The target is a four helix bundle protein from Bacteroidota, possibly one domain of a longer chain.

Target sequence: MNNEQMSNNIILDKTYSFAVLMVRRSQKLVSEKKEYVLSKQILRSGTSIGANTEEAVGGISKKDFIAKLSIAYKEARETKYWLRILKDTGYISENEFQKYYTQSLILQEAIYKRECQTTKHI

Starting binder, a 72-residue minibinder and the first baseline: GLAGFIEAIEEYKPYRDAVLANPNSSEISKRLATEVYPSLKKLGETLKTEEDADEVADQTYEIVMLIAADPQ

Predicted complex (target, then binder):
Amino acid sequence: MNNEQMSNNIILDKTYSFAVLMVRRSQKLVSEKKEYVLSKQILRSGTSIGANTEEAVGGISKKDFIAKLSIAYKEARETKYWLRILKDTGYISENEFQKYYTQSLILQEAIYKRECQTTKHI
Amino acid sequence: GLAGFIEAIEEYKPYRDAVLANPNSSEISKRLATEVYPSLKKLGETLKTEEDADEVADQTYEIVMLIAADPQ
Repeated sequence: MNNEQMSNNIILDKTYSFAVLMVRRSQKLVSEKKEYVLSKQILRSGTSIGANTEEAVGGISKKDFIAKLSIAYKEARETKYWLRILKDTGYISENEFQKYYTQSLILQEAIYKRECQTTKHI
Repeated sequence: GLAGFIEAIEEYKPYRDAVLANPNSSEISKRLATEVYPSLKKLGETLKTEEDADEVADQTYEIVMLIAADPQ
């Protein structure tokens, strides 16, 4: 397995794990906080990071790969936005915020790096 | 564990310092140093149990190493 395949596999694995975490935290917002609006927003954006990464890796061209990773990048930025709102409105604790926010941030940066690496070879 | 996560953050610190000292560092290296490292440090400060630290390490370490891997 070459370095590009290794990097893609790591990103796929960790974006999937993050998606599962977002599902569980969305469920907790609904069940414990009765929050039904922001929970749907973060669920959508948080799971879309991995969904778009899957589409990127499954695509047939470098141009399609870059386009899908750009979407995944934007979803990671959006997820961080919802997390800031949830923290600032008291729906999640500072500790929960740091855990989710840091994970979304590092996924964002890993996706950005993969996008940049692929752009250099177009 | 908690001790392992703290050690990993300390291992990363010299990399961050070198990037900040070098004006020719890549954009990704600068973002790692200025955005990612502070976030990881804050995350480490919030960890209270070995189980939480292990979970966080499993989710973060390989990605951070992937971002930090040279080069350009």

Every structure and every binding outcome below is a prediction computed from a modelled interface; nothing here has been measured.

## Candidate 1: L32F + T60L

Two mutations go in together. L32, in helix 2 of the binder, has no steady contact with the target. T60, in helix 3, rests against target I106.

The interaction between the target and the L32F + T60L variant is predicted to benefit, so this candidate becomes the baseline.

In the new model F32 still has no steady target contact, while L60 lies against target Q103. Nearby, binder L40 trades target T102 for I106, and binder E50 gains an H-bond to N95. The backbone H-bond from binder D58 to K14 is lost. A larger, greasier side chain at 60 may cover the target better than threonine, but the two mutations arrive together and the gain can't be assigned to either.

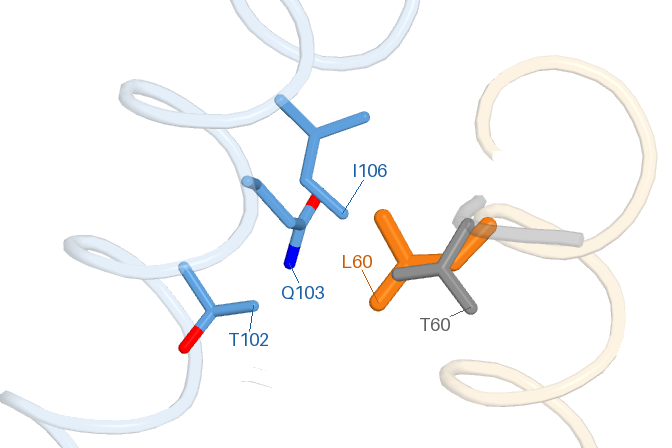
T60L on the binder near target residues T102, Q103 and I106, with the old side chain in gray, the new one in orange and the target's residues in blue. The close-ups each come from a single predicted structure, whose polar contacts are dashed; only those that persist from model to model count as bonds in the text.

## Candidate 2: L60F + I67A

Both mutations are in helix 3. L60 touches target Q103. I67 packs against target I106, E109 and A110, and its backbone H-bonds to K113.

Per the model, binding after L60F + I67A, relative to the running best, moves downward. The baseline stays as it was.

F60 reaches more of the target than L60 did, touching T102, Q103 and I106. A67 keeps only E109, and its backbone H-bond to K113 is gone. The salt bridge between binder E62 and target K14 disappears as well. The likely cost is alanine's small size, which leaves the greasy surface around I106 and A110 uncovered, though the pairing means F60 can't be cleared of blame.

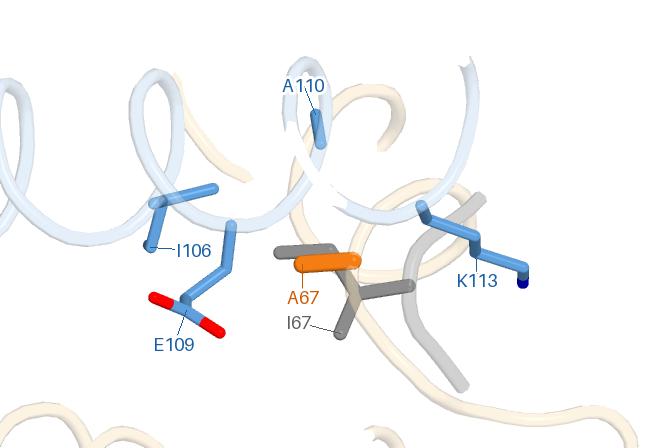
I67A on the binder near target residues I106, E109, A110 and K113.

## Candidate 3: I67L

This is a single mutation at the same helix 3 position. I67 sits against target I106, E109 and A110, with its backbone H-bonded to K113.

So here's the deal with the I67L variant: it is predicted to bind the target better. It becomes the new baseline.

L67 keeps every one of those contacts, including the backbone H-bond. Elsewhere, binder L40 regains T102, D58 regains its backbone H-bond to K14, and Q59 regains Q103, while E50 loses N95. Leucine and isoleucine are equally greasy and differ only in shape, so a better fit is possible, but the contacts at 67 don't show why the prediction improves.

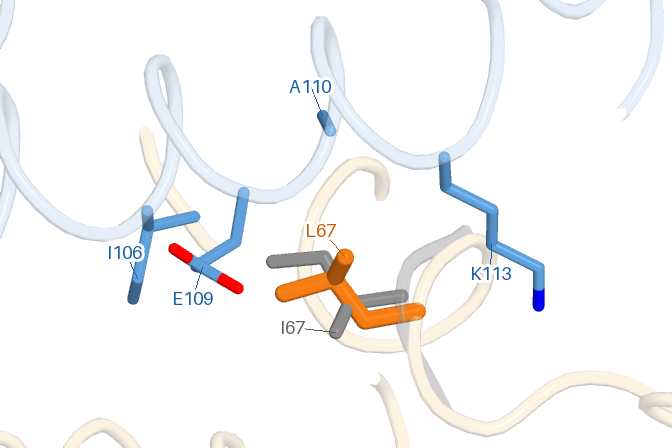
I67L on the binder near target residues I106, E109, A110 and K113.

## Candidate 4: I28E + I63Y

I28, in helix 2, packs on target Y112, K113 and C116. I63, in helix 3, is more deeply engaged, touching target I10, I11, K14, I106, L107 and A110.

The interaction between the target and the I28E + I63Y variant suffers badly in the prediction. The baseline is unchanged.

E28 makes only light contact with E109, Y112 and K113. The side chain of Y63 H-bonds to the backbone of K14 and packs on K14, Q103, I106 and L107, but I10, I11 and A110 are lost. The H-bond from binder R31 to target Y73 goes too. The probable reason is lost greasy packing at both positions, which one new H-bond doesn't repay. The two mutations can't be separated.

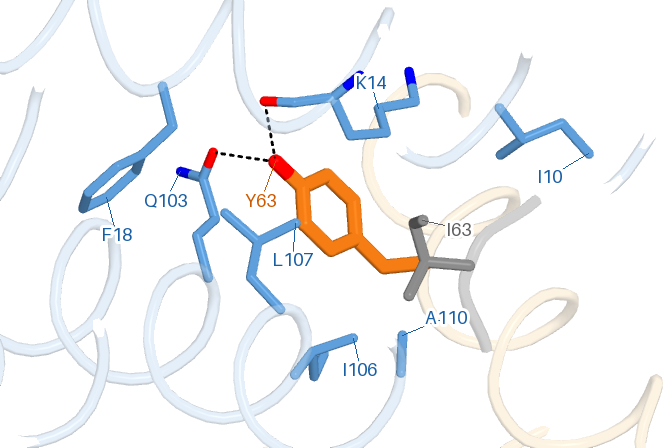
I63Y on the binder near target residues I10, K14, F18, Q103, I106, L107 and A110.

## Candidate 5: T46N

T46 lies toward the end of helix 2, where it packs on target Q98.

Per the model, binding after T46N, relative to the running best, moves downward. The baseline holds.

N46 gives up Q98 and takes N95 instead, both packing on it and H-bonding to it. Binder E50 gains an H-bond to N95 and a salt bridge with K99, while L40 loses T102 and D58 loses its backbone H-bond to K14. Asparagine is strongly polar, and the cost of pulling it out of water may outweigh the H-bond it gains. A new H-bond is not automatically a net gain.

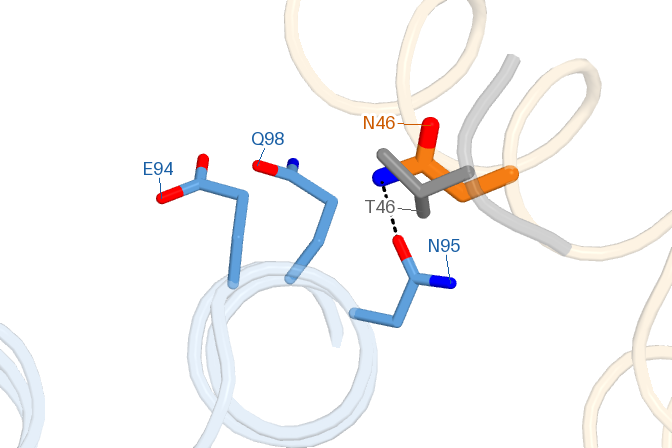
T46N on the binder near target residues E94, N95 and Q98.

## Candidate 6: L40W

L40, in the middle of helix 2, packs on target T102 and I106.

So here's the deal with the L40W variant: it is predicted to bind the target about the same. The baseline is kept.

Despite its size, W40 has only a slight contact with T102 and none listed with I106. Binder L47 picks up K99. The likely reading is that tryptophan's extra surface goes largely unused here, and that this spot matters less than its greasy contacts suggest.

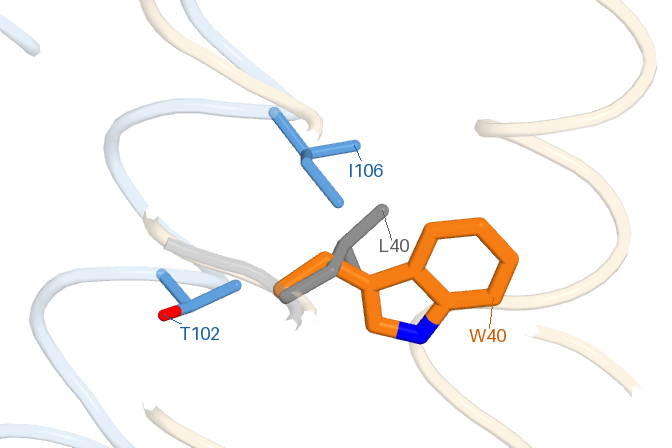
L40W on the binder near target residues T102 and I106.

## Candidate 7: K48E + D58Q

K48, near the end of helix 2, lightly touches target N95. D58, at the start of helix 3, meets the target through its backbone, which H-bonds to K14.

The interaction between the target and the K48E + D58Q variant is predicted to be essentially unaffected. The baseline stands.

E48 touches N95 as lightly as K48 did, and the backbone of Q58 keeps its H-bond to K14. One backbone H-bond, from binder A69 to target K113, is lost. The probable reason for the flat result is that neither side chain does much at the interface, so changing its charge changes little.

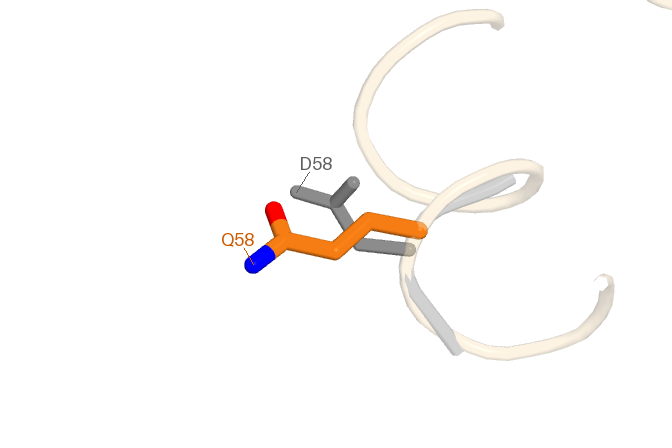
D58Q on the binder, where no target residue is close enough to be drawn.

## Candidate 8: L43I + L67M

L43, in helix 2, packs on target Q98, K99 and T102. L67, in helix 3, covers target I106, E109 and A110, with its backbone H-bonded to K113.

Per the model, binding after L43I + L67M, relative to the running best, moves sharply downward. The baseline stays in place.

I43 touches the same three target residues as before. M67 keeps I106, E109 and the backbone H-bond but loses A110. Farther off, binder S39 loses its backbone H-bond to T102, and L40 and V36 lose contacts with T102 and I106. These are modest changes for so large a predicted drop, and the contacts don't fully explain it. Both replacements are greasy, so greasiness alone doesn't seem to be enough.

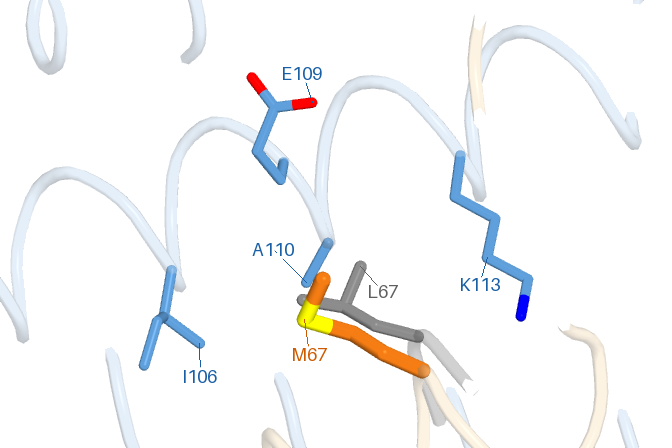
L67M on the binder near target residues I106, E109, A110 and K113.

## Candidate 9: R31A + A69D

R31, in helix 2, forms a salt bridge with target E109, H-bonds to Y73 and packs on E109 and Y112. A69, near the end of helix 3, H-bonds to target K113 through its backbone.

So here's the deal with the R31A + A69D variant: it is predicted to bind the target worse. The baseline remains.

A31 only grazes E109, and D69 only grazes K113, without the backbone H-bond. The likeliest loss is the positive charge facing E109, which alanine can't replace. D69 may contribute too, since the two were not tried apart.

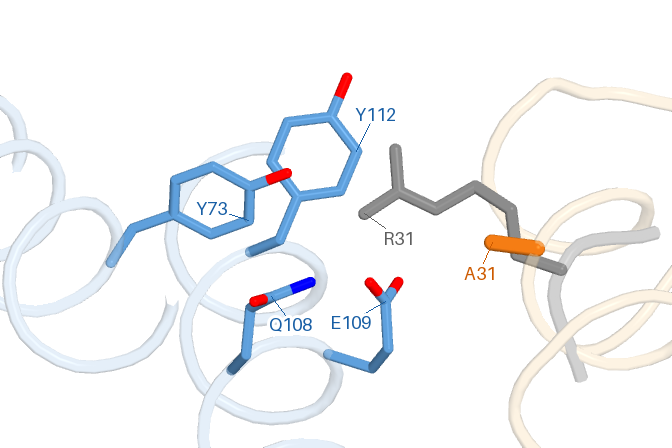
R31A on the binder near target residues Y73, Q108, E109 and Y112.

## Candidate 10: L43E + P71A

L43 again packs on target Q98, K99 and T102. P71, in the loop at the binder's tail, has a faint contact with target K113.

The interaction between the target and the L43E + P71A variant suffers heavily in the prediction. The baseline does not change.

The model no longer settles on a trustworthy placement for this binder, so there are no new contacts to interpret. Putting a charge where a greasy side chain sat is the probable problem, even with the positive K99 close by. P71A was tried only in this pair.

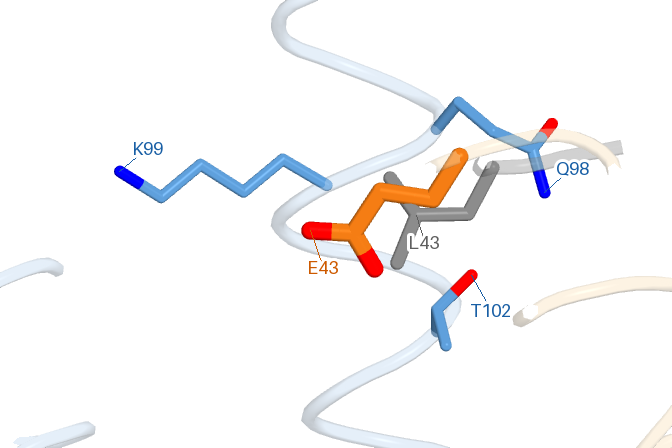
L43E on the binder near target residues Q98, K99 and T102.

## Candidate 11: E62Y + L67N

Both positions are in helix 3. E62 packs on target I10 and forms a salt bridge with K14. L67 covers I106, E109 and A110, and its backbone H-bonds to K113.

Per the model, binding after E62Y + L67N, relative to the running best, moves far downward. The baseline is retained.

The whole binder shifts on the target. Y62 packs on K14, I106 and L107, while N67 has no steady contact at all. Binder D58 now forms a salt bridge with K14, a partial stand-in for E62. A likely factor is asparagine's polarity at a position that had been covering greasy surface, though the lost E62 charge could matter as much.

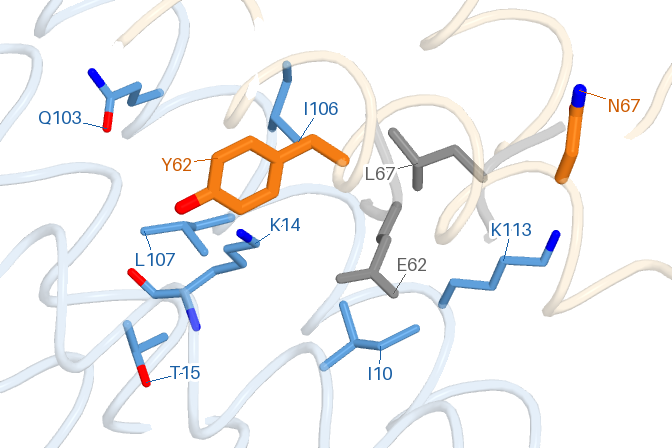
E62Y and L67N on the binder near target residues I10, K14, T15, Q103, I106, L107 and K113.

## Candidate 12: L66Y

L66, in helix 3, packs on target S7 and I10, and its backbone H-bonds to K113.

So here's the deal with the L66Y variant: it is predicted to bind the target about the same. The baseline carries on.

Y66 keeps S7 and the backbone H-bond, loses I10, and adds packing on A110 and K113 plus an H-bond to Q117. Binder E50 gains N95, while V36, L40 and V56 each lose a contact. The new polar and packing contacts probably just offset the greasy ones given up.

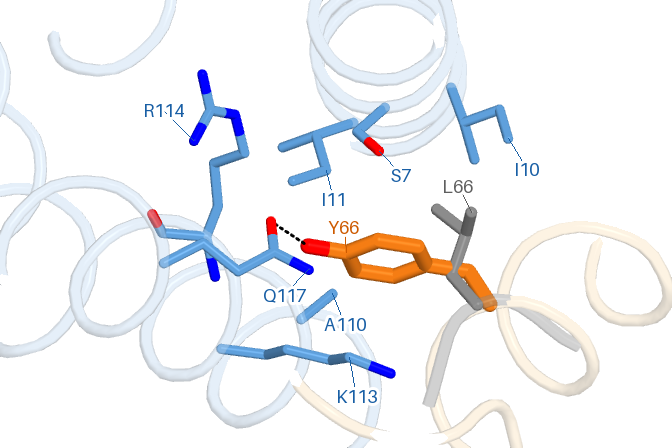
L66Y on the binder near target residues S7, I10, I11, A110, K113, R114 and Q117.

## Candidate 13: V36K + E62L

V36, in helix 2, packs on target I106 and E109. E62, in helix 3, touches I10 and forms a salt bridge with K14.

The interaction between the target and the V36K + E62L variant suffers severely in the prediction. The baseline is untouched.

Once more the model finds no placement it can trust, so no new contacts can be read. The pair removes the negative partner of K14 and puts a charge where valine met I106. Either change could plausibly hurt, and nothing here tells them apart.

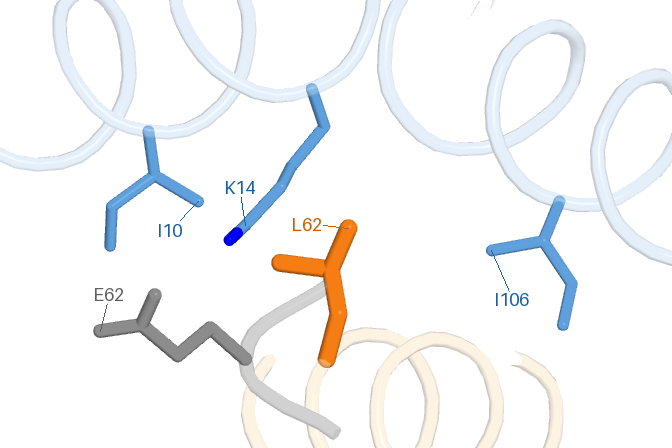
E62L on the binder, with the variant laid onto the earlier design's pose, near target residues I10, K14 and I106.

## Candidate 14: E35Y + K42P

Both positions are in helix 2. E35 lightly touches target L105, and K42 packs on Q98.

Per the model, binding after E35Y + K42P, relative to the running best, moves steeply downward. The baseline stays put.

Y35 touches L105 no more firmly than E35 did, and P42 has only a weak contact with Q98. Binder S39 loses both its backbone and its side-chain H-bonds to T102, and V36 loses I106. Proline fits poorly inside a helix, so K42P probably disturbs helix 2 and its neighbors, although E35Y came along with it.

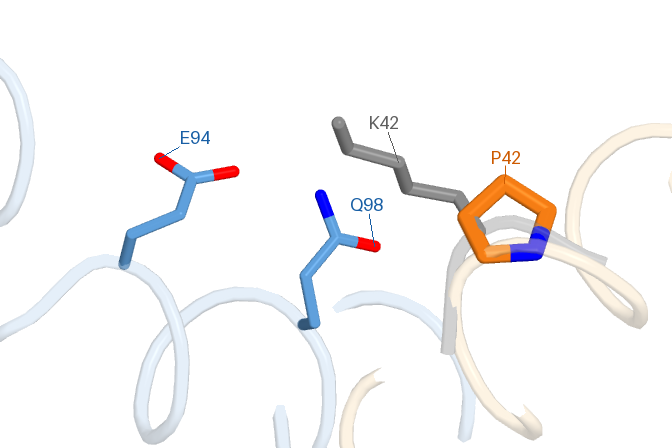
K42P on the binder near target residues E94 and Q98.

## Candidate 15: P38E + T46V

P38, in helix 2, has no steady contact with the target. T46, farther along the same helix, packs on Q98.

So here's the deal with the P38E + T46V variant: it is predicted to bind the target better, and it becomes the baseline.

E38 still has no steady target contact. V46 keeps Q98 and adds N95. In helix 1, binder Y12 gains an H-bond to E109, and Y15 gains H-bonds to E109 and K113. In exchange, I28 loses K113 and C116, and R31 loses its H-bond to Y73. Valine's greasier side chain may suit position 46, but removing a proline from a helix could also help, so the credit stays shared.

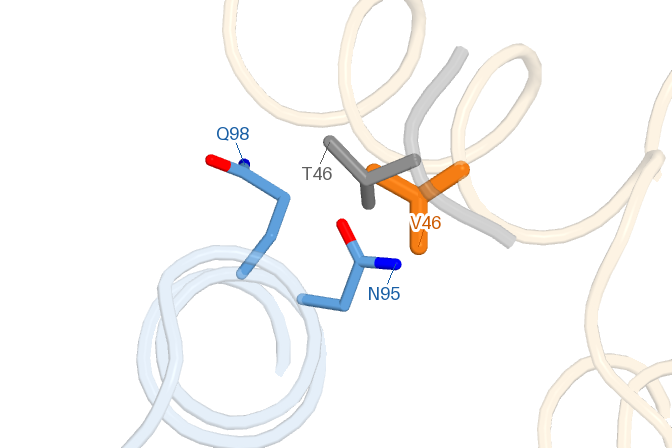
T46V on the binder near target residues N95 and Q98.

## Candidate 16: S39T

S39, in helix 2, packs on target T102 and H-bonds to both Q98 and T102, through its backbone as well as its side chain.

The interaction between the target and the S39T variant is predicted to be about unaffected. The baseline remains candidate 15.

T39 packs on T102 and L105, but the H-bonds to Q98 and T102 are gone. Binder E35 gains an H-bond to Y101 and packs on L105, L60 adds T102, and V36 loses E109. Threonine's extra bulk and the neighbors' new contacts may compensate for the missing H-bonds.

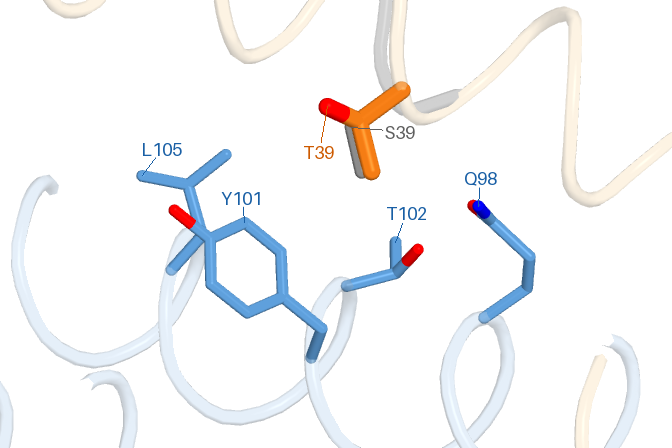
S39T on the binder near target residues Q98, Y101, T102 and L105.

## The final design

The best design overall is candidate 15, which carries L32F, P38E, T46V, T60L and I67L. It is predicted to bind far better than the starting binder, and its modelled interface is a confident one.

Final binder: GLAGFIEAIEEYKPYRDAVLANPNSSEISKRFATEVYESLKKLGEVLKTEEDADEVADQLYEIVMLLAADPQ

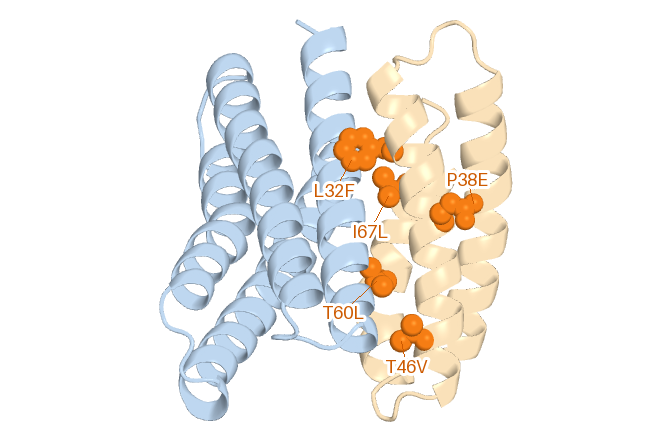
The whole final complex, with the target in pale blue, the binder in pale orange and the side chains that differ from the start as orange spheres.

F32, which showed no steady contact when it was introduced, now packs on target Y73, L105, Q108, E109 and Y112.

## What this target wants from a binder

The predictions favor a greasy stripe along binder helices 2 and 3, edged with well-placed charges.

Position 67 gives the clearest lesson. Leucine is predicted to beat isoleucine there in a direct swap, and alanine, methionine and asparagine all appear in weaker pairs. It covers E109 and A110 in the final model. Positions 63 and 43 also favor their original isoleucine and leucine, though every replacement there was tested alongside another mutation. Position 46 favors valine over threonine, with the doubt that P38E came too; asparagine, tried alone, is predicted to be worse. Leucine at 60 and phenylalanine at 32 arrive together in a better design, so both are worth keeping without ranking them.

For charge, the predictions favor a negative side chain at 62 facing target K14, and E50 and D52 near K99. Both replacements of E62 sit in much weaker pairs. An arginine at 31, near E109, also looks worth keeping, with the same caution.

Some positions are forgiving. L40W, L66Y and S39T, each tried alone, leave predicted binding about level.

What to avoid follows from this: polar or charged side chains within the greasy stripe, side chains too small to cover it, and, probably, a proline at 42 in helix 2. Don't count H-bonds alone, either. T46N gains one and is predicted to bind worse, while S39T loses several and holds steady.